The target is UPF0102 protein KU39_425 from Gammaproteobacteria, or possibly one domain of it. Its site combines a helical face with neighbouring strands and loops, including the end of the chain.

The target sequence: MRTKGSDAERYALSYLKKQGLMLLQQNYSCRFGEIDLVMQEHTDLIFIEVRYRKSALFGSPAATVNYKKQQRIIKTARHYLSKLSHTPNCRFDVIAITGSLLEWIQDAFQV

The starting antibody Fv, numbered sequentially along each chain: VH: EVQLVQSGAEVKKPGASVKVSCKASGYEFTFNKMHWVRQAPGQGLEWIGYIRPSRGNPTYARKFQGRVTMTADTSTSTVYMELSSLRSEDTAVYYCARLHNALIRGDNYWGQGTLVTVSS VL: DVQVTQSPSSLSASVGDRVTITCRSSQSVGDSSGIADLSWYLHKPGKAPQLLIYEVNYRASGVPDRFSGSGSGTDFTLTISSLQPEDFATYYCQQIIRRLVTFGQGTKVEIK

Modelled complex:
């Protein structure tokens, strides 16, 4: 049985593909953490955190990624980039899903 | 190749404002920070702040909050730094710069510098 | 506000000397996850600053191996193993904590 987080990831991926992004990697993991989606827009890499909440009653706004989580994602992205022959331009996006409502926050946090 | 080209030298009176431009080329302008750093005569390097053009909400060093405004024009790939209420101690060479960060490691590109002289 | 203090403020040295410059931050540089954003720059009058070392101990492209960095937490060191004529300059450490950049006050290295 898939979790609601797994369904949210598939929903986010489908949405982003319709926006023209190309999937490079799902659930990229290393010793520092995990990145839900690695996608490409033209020559840019986009590291995506997918956030799901059943309703707004489950804590802080779905779009907000705390500093500790940001640092883990940044380190994981750095690990991904270390395997490339070139360092492309990149950014960090958040897909925030509250119930069925999807919000795409581009450039949600920076290094 | 990354290039940062700044506007020319300025002479200003105390109390005036100055706006220095920095035109960038050779990289993705929109999603990369542009820093501003100055050096007054006989003094060390002093960080002023940065702007990330995609966000449009710069971060300033505390010393400059309230007097500095940074803006970006993505259509011309140009960043601006405006410093108001100028004093003689604001006389300095002002640099725009790309600095090292955890993702684009070893980044080091500086504009040629813009001399701003504040005198009565 | 983060304070960054270099020692010494100036020094006189001869070609071939080993030079050591220290940088102390009032707050720990880096987080529990391990990236310490501490850099060293060389600066000569009339020129833009030149990056020497980033992330404590990585040499920037084209920087000779006589330059090395070390340290952790609040205390960091730049070492020039054998000073060359082109190394007479002012050196700055630079740290980033929570997106705020701070330069040290500089260390002027002069010919004896």
């Amino acid at each position: 049985m898939r979790t609601k987080g797994s369904d949210a990831e598939r929903y986010a991926l489908s949405y982003l593909k319709k926006q023209g992004l190309m999937l490079l990697q799902q659930n990229y993991s290393c010793r520092f953490g995990e990145i839900d989606l690695v996608m490409q827009e033209h020559t840019d890499l986009i590291f995506i955190e997918v956030r799901y909440r059943k309703s707004a009653l489950f804590g802080s706004p779905a779009a907000t990624v705390n500093y500790k989580k940001q640092q883990r994602i940044i380190k994981t992205a750095r690990h991904y980039l270390s395997k490339l022959s070139h360092t492309p331009n990149c950014r960090f996006d958040v897909i925030a899903i509250t119930g069925s409502l999807l919000e795409w926050i581009q450039d949600a946090f920076q290094v | 190749e990354v290039q940062l080209v700044q506007s020319g030298a300025e002479v200003k009176k105390p109390g005036a404002s100055v706006k220095v431009s920095c035109k960038a080329s050779g990289y993705e302008f929109t999603f990369n920070k542009m820093h501003w750093v100055r050096q007054a005569p006989g003094q060390g390097l002093e960080w002023i702040g940065y702007i990330r053009p995609s966000r449009g909400n710069p971060t300033y060093a505390r010393k400059f909050q309230g007097r500095v405004t940074m803006t970006a024009d993505t259509s011309t790939s140009t960043v601006y730094m405006e410093l108001s209420s100028l004093r003689s101690e604001d006389t300095a060479v002002y640099y725009c710069a790309r600095l090292h960060n955890a993702l684009i490691r070893g980044d080091n590109y500086w504009g040629q510098g813009t001399l701003v002289t504040v005198s009565s | 506000d983060v304070q960054v203090t270099q020692s010494p403020s100036s020094l006189s040295a001869s070609v071939g000397d080993r030079v050591t410059i220290t940088c102390r931050s009032s707050q720990s540089v880096g987080d529990s996850s391990g990236i310490a954003d501490l850099s060293w720059y060389l600066h000569k009058p009339g020129k833009a600053p030149q990056l020497l070392i980033y992330e404590v101990n990585y040499r920037a492209s084209g920087v000779p191996d006589r330059f090395s960095g070390s340290g952790s937490g609040t205390d960091f060191t730049l070492t020039i193993s054998s000073l060359q004529p082109e190394d007479f300059a002012t050196y700055y450490c630079q740290q980033i904590i929570r997106r705020l950049v701070t330069f040290g006050q500089g260390t002027k290295v002069e010919i004896k």

All structures here are modelled, and every outcome is a prediction from them rather than a measurement. At the start, VH Leu103 sits in a largely hydrophobic patch formed by the target's Ala77, Arg78, Leu81, Phe92 and Val111. CDR-H2 gathers around target Asp107, while VL lies along the helix.

When VH glutamate 28 to serine and VH asparagine 101 to threonine are applied, binding should weaken sharply. In the starting design, VH Glu28 rests on target Asn89, near the like-charged Asp44, and VH Asn101 rests on target Val111. The mutant cannot be placed reliably, so its contacts offer no explanation.

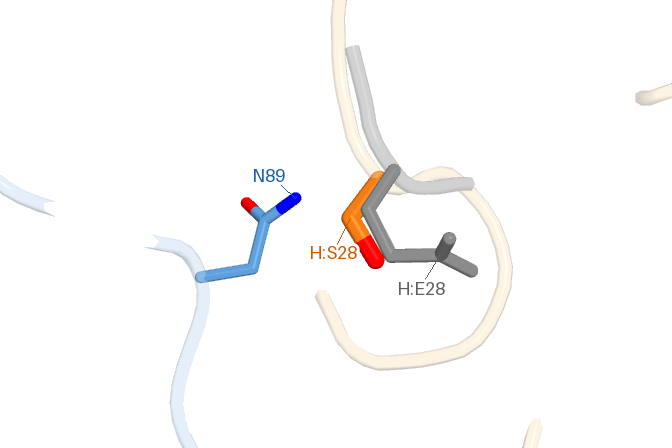
VH glutamate 28 to serine is overlaid on the earlier pose near target Asn89, with the old side chain gray, the new one orange and the target blue. These views use one predicted model apiece and draw its polar contacts as dashes; the text goes by what most predictions agree on, which may be fewer bonds.

With VL glutamate 55 to glutamine and VL arginine 98 to isoleucine in place, predicted binding falls steeply. VL Glu55 forms a salt bridge with target Arg78, whereas VL Arg98 only grazes target Tyr67. Losing the charge pair is a plausible cause, but the edits come together and no dependable pose emerges.

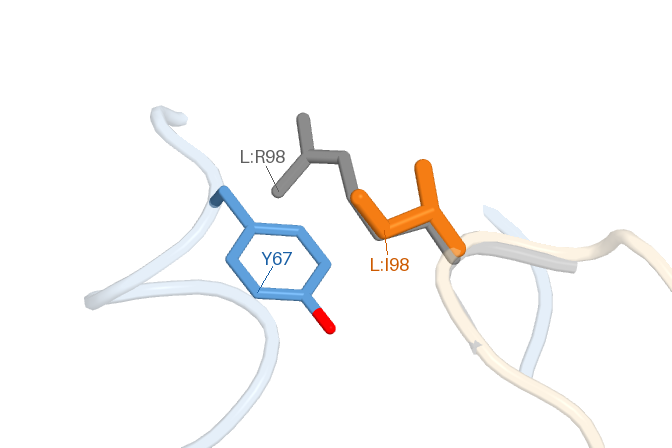
VL arginine 98 to isoleucine is overlaid on the earlier pose beside target Tyr67.

For VH arginine 55 to phenylalanine with VH leucine 103 to isoleucine, the prediction is that binding improves. VH Phe55 gives up a hydrogen bond to the target's Asp107 backbone but lies against both Asp107 and Arg91, and an aromatic ring may suit that arginine better than another positive charge. VH Ile103 keeps the hydrophobic patch except for target Ala77. VH Phe31 trades target Asp107 for Asp44, Asn89 and Cys90, while VH Ser54 and VL Arg99 lose hydrogen bonds. Neither edit can take sole credit, and both carry forward in the current lead.

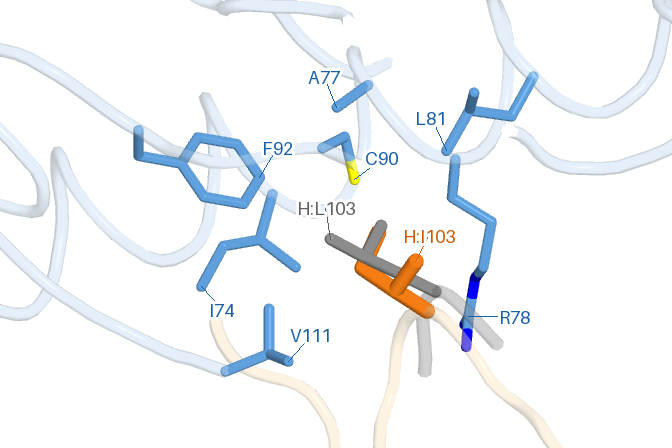
VH leucine 103 to isoleucine is shown among target Ala77, Arg78, Leu81, Phe92 and Val111.

When VH arginine 52 to tryptophan and VL arginine 98 to glycine are applied, binding should weaken greatly. In the current lead, VH Arg52 pairs with target Asp107 and touches Gln110, while VL Arg98 leans on target Tyr67. Tryptophan cannot supply the charge, nor glycine the packing, though the mutant's placement is too uncertain to say which matters.

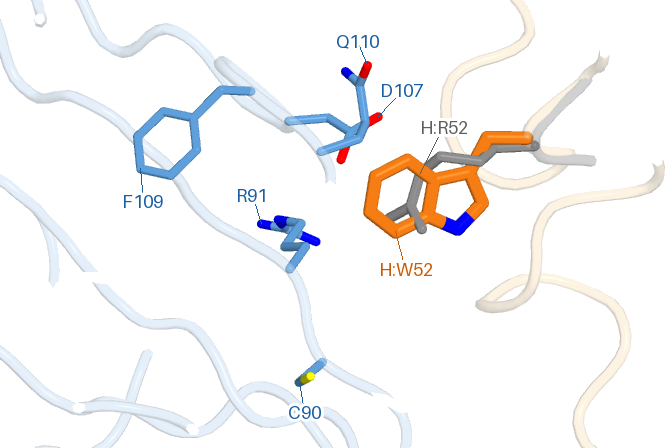
VH arginine 52 to tryptophan is overlaid on the earlier pose near target Asp107 and Gln110.

With VH isoleucine 104 to arginine in place, predicted binding rises. Isoleucine only brushes target Thr87. Arginine lies along it and hydrogen-bonds to the target's Thr87 and Pro88 backbone and to Asn89. A long hydrogen-bond donor seems well matched to this polar loop, and the edit joins the current lead.

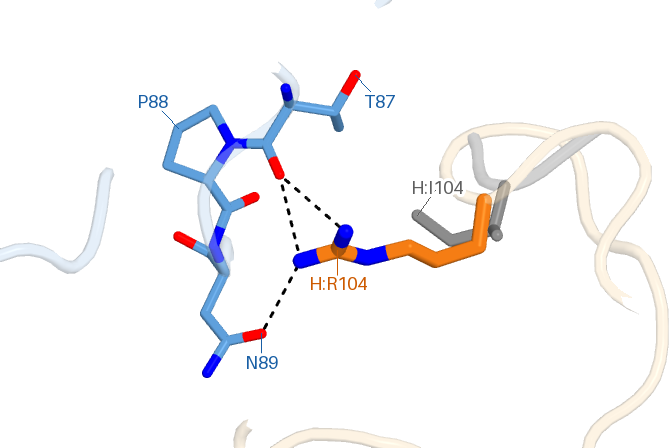
VH isoleucine 104 to arginine is shown with target Thr87, Pro88 and Asn89.

For VH arginine 52 to tyrosine with VH isoleucine 103 to leucine, the prediction is that binding worsens. Tyrosine replaces the salt bridge to target Asp107 with a hydrogen bond, and leucine exchanges target Cys90 for Ala77 and Phe92. Contacts appear elsewhere, but VL Ile35 loses a backbone hydrogen bond to target Gln71. The lost charge pair may outweigh the gains, although neither edit is isolated here.

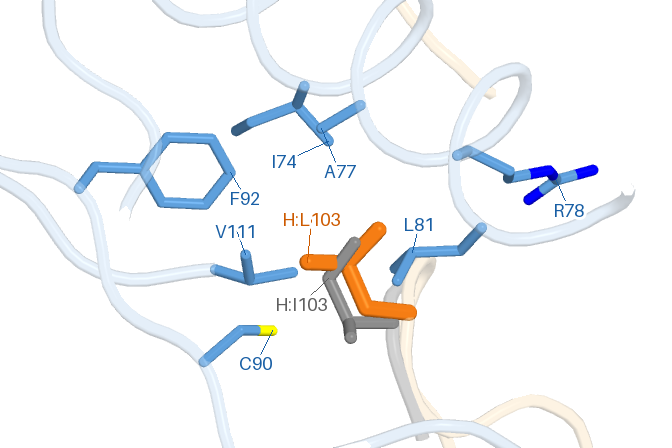
VH isoleucine 103 to leucine is shown among target Ala77, Leu81, Cys90 and Phe92.

When VH arginine 52 to tyrosine and VH arginine 104 to valine are applied, binding should weaken markedly. Here tyrosine merely rests against target Asp107, and valine makes no lasting contact with the target. Giving up polar anchors at both Asp107 and the target's Thr87 loop probably explains the drop.

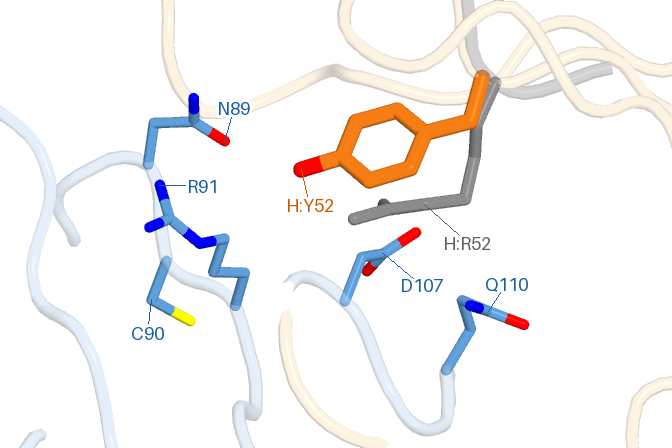
VH arginine 52 to tyrosine is shown with target Arg91, Asp107 and Gln110.

With VH asparagine 32 to serine and VH alanine 102 to valine in place, predicted binding falls. Serine loses a glancing contact with target Asn89, and VH Phe31 leaves target Cys90. Valine keeps the backbone hydrogen bond to target Arg78 and the contact with Val111, and also reaches Ile74. The added hydrophobic contact does not make this pair an improvement, and which edit is costly remains unclear.

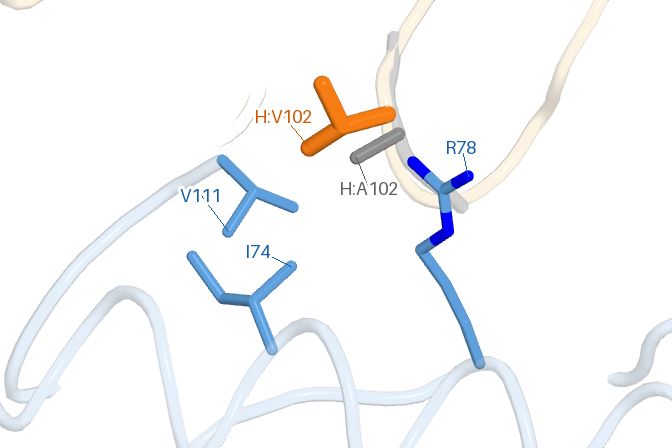
VH alanine 102 to valine is shown with target Ile74, Arg78 and Val111.

For VH arginine 52 to tyrosine alone, the prediction is that binding worsens severely. The mutant finds no reliable pose. Since nothing else changes, the current lead appears to depend on this arginine, plausibly through its salt bridge to target Asp107.

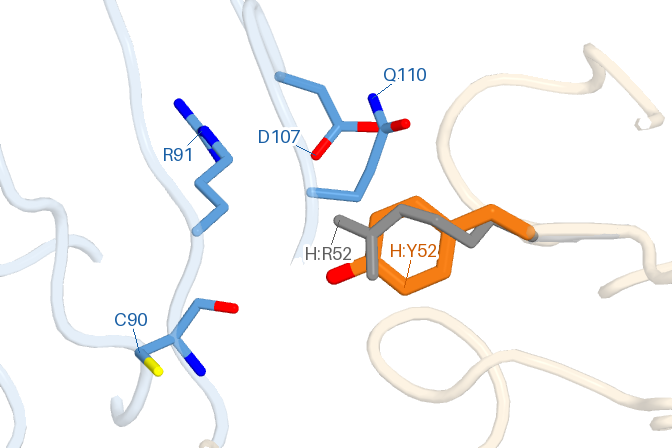
VH arginine 52 to tyrosine is overlaid on the earlier pose near target Asp107 and Gln110.

When VH asparagine 101 to phenylalanine is applied, binding should weaken drastically. Asparagine sits against Val111, the last residue of the target chain. A bulky ring may not fit there, but there is no trustworthy model of the complex to confirm a clash.

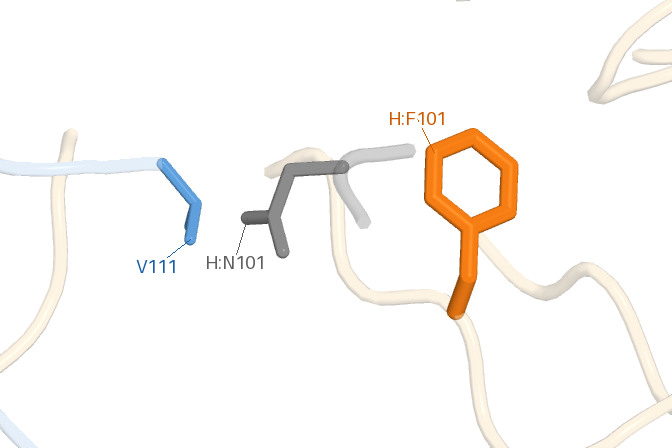
VH asparagine 101 to phenylalanine is overlaid on the earlier pose beside target Val111.

With VH arginine 105 to tryptophan in place, predicted binding falls a long way. VH Arg105 lies against target Arg78, a meeting of like charges that looks unfavourable. Yet the neutral, bulkier tryptophan leaves the complex without a convincing pose, and the contacts do not say why.

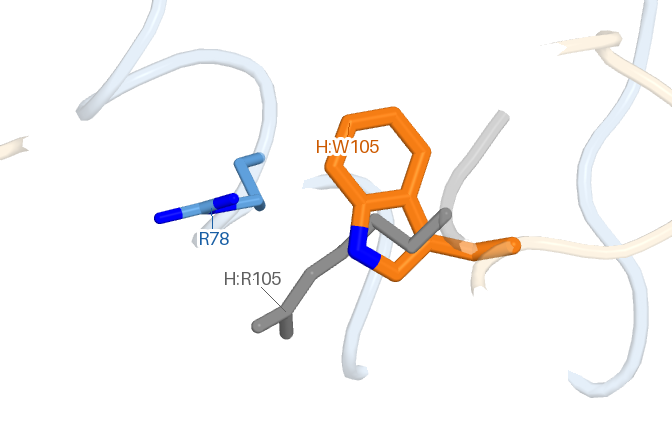
VH arginine 105 to tryptophan is overlaid on the earlier pose beside target Arg78.

For VH asparagine 101 to serine, the prediction is that binding worsens greatly. The shorter side chain only skims target Val111, the antibody shifts, and VL Ser33 loses its backbone hydrogen bond to target Lys75. With phenylalanine also faring badly, as does the pair containing threonine, asparagine's particular size and polarity may help seat CDR-H3.

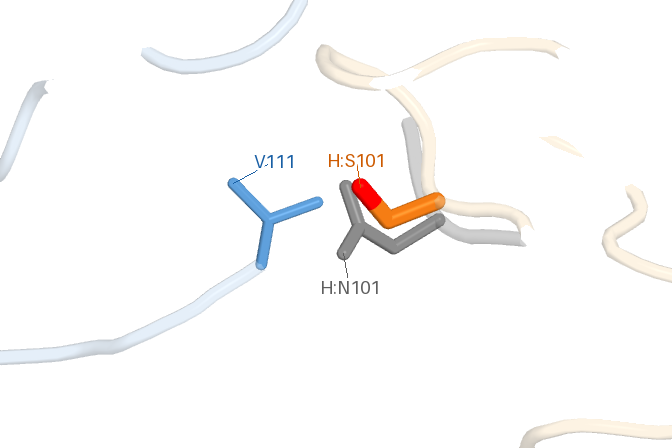
VH asparagine 101 to serine is shown beside target Val111.

When VH lysine 33 to methionine and VL glutamate 55 to tryptophan are applied, binding should weaken sharply. Methionine cannot donate lysine's hydrogen bond to the target's Val111 backbone, and tryptophan cannot form glutamate's salt bridge with target Arg78. Either loss could be responsible, and the mutant's position on the target is unresolved.

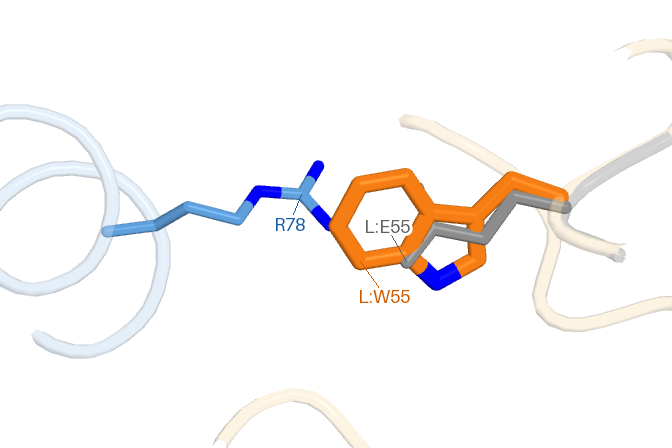
VL glutamate 55 to tryptophan is overlaid on the earlier pose beside target Arg78.

With VH isoleucine 103 to tryptophan in place, predicted binding falls steeply. Isoleucine nestles among target Arg78, Leu81, Cys90 and Val111, whereas the mutant has no well-defined pose. The patch accommodates leucine and isoleucine, so the indole may be too large to sit comfortably.

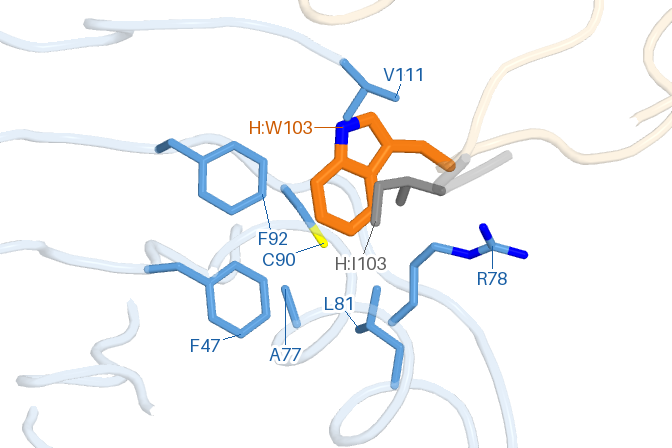
VH isoleucine 103 to tryptophan is overlaid on the earlier pose among target Arg78, Leu81, Phe92 and Val111.

For VH arginine 52 to tyrosine with VH phenylalanine 55 to asparagine, the prediction is that binding improves. Tyrosine trades the salt bridge for a hydrogen bond to target Asp107 and lies against it and Gln110. Asparagine gives up the ring's packing and touches those residues only lightly. VH Ser54 regains its hydrogen bond to target Asp107, and VL Arg99 bonds to target Gln70 and the Gln110 backbone, though VL Ile35 loses its bond to target Gln71.

Because tyrosine alone fares so poorly, VH Asn55 is what makes the difference in that setting, perhaps because neighbouring rings would crowd CDR-H2. Asparagine is untested alone. Both edits enter the current lead.

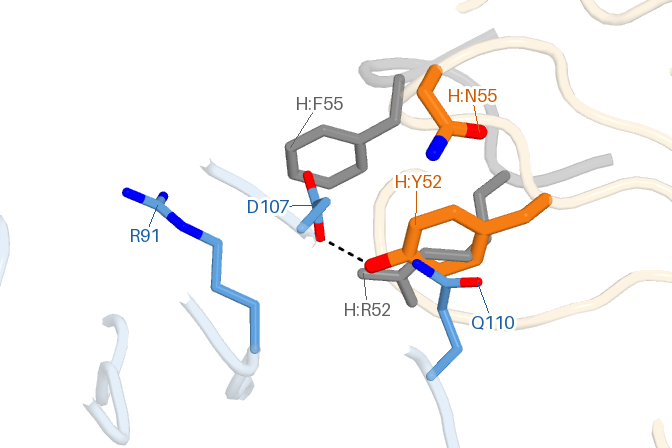
VH arginine 52 to tyrosine and phenylalanine 55 to asparagine are shown with target Arg91, Asp107 and Gln110.

When VH isoleucine 103 to tryptophan and VH arginine 104 to glutamine are applied, binding should weaken greatly. Tryptophan adds contacts with target Ala77, Cys90 and Phe92, but glutamine lets go of the target's Thr87 loop. VH Ala102 also loses its backbone bond to target Arg78, and CDR-H1 loses some packing. Bulk may again disturb the fit, although the edits cannot be separated.

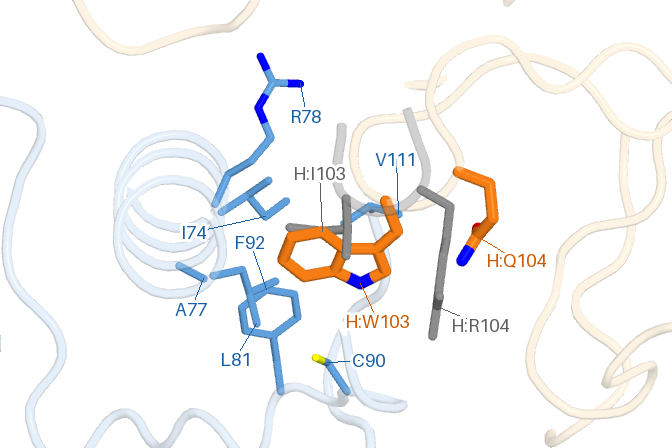
VH isoleucine 103 to tryptophan and arginine 104 to glutamine are shown with target Arg78, Leu81, Phe92 and Val111.

The best design overall carries VH Tyr52, Asn55, Ile103 and Arg104, with VL unchanged. It is predicted to bind far better than the start, through a confidently modelled interface.

Its sequence: VH: EVQLVQSGAEVKKPGASVKVSCKASGYEFTFNKMHWVRQAPGQGLEWIGYIYPSNGNPTYARKFQGRVTMTADTSTSTVYMELSSLRSEDTAVYYCARLHNAIRRGDNYWGQGTLVTVSS VL: DVQVTQSPSSLSASVGDRVTITCRSSQSVGDSSGIADLSWYLHKPGKAPQLLIYEVNYRASGVPDRFSGSGSGTDFTLTISSLQPEDFATYYCQQIIRRLVTFGQGTKVEIK

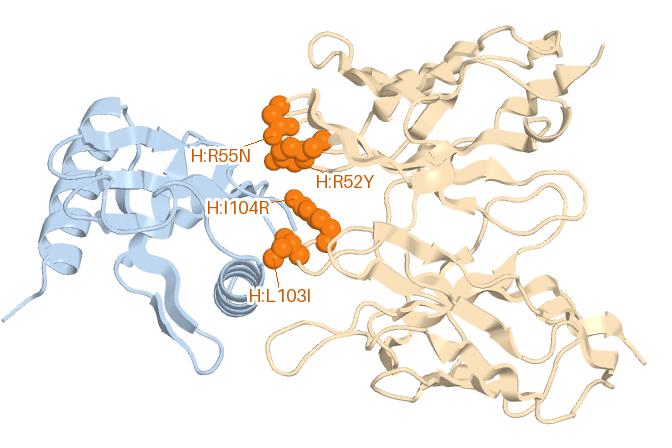
The whole complex is shown with the target pale blue, the binder pale orange and side chains that differ from the start as orange spheres.

The predictions favor a medium-sized aliphatic residue at VH 103 for the patch around target Leu81 and Val111, flanked by asparagine at VH 101 and by arginine at VH 104, which reaches the target's Thr87 loop backbone. Around target Asp107 they favor hydrogen-bond donors, with VH 52 and 55 chosen together: tyrosine with asparagine does best, ahead of arginine with phenylalanine. They also support keeping VH Arg105 and, on the weaker evidence of paired edits, VH Lys33 for the target's Val111 backbone and VL Glu55 opposite target Arg78. The things to avoid are large aromatics at VH 101, 103 or 105, a shortened side chain at VH 101, rings at both VH 52 and 55, and extra packing that comes at the cost of polar anchors.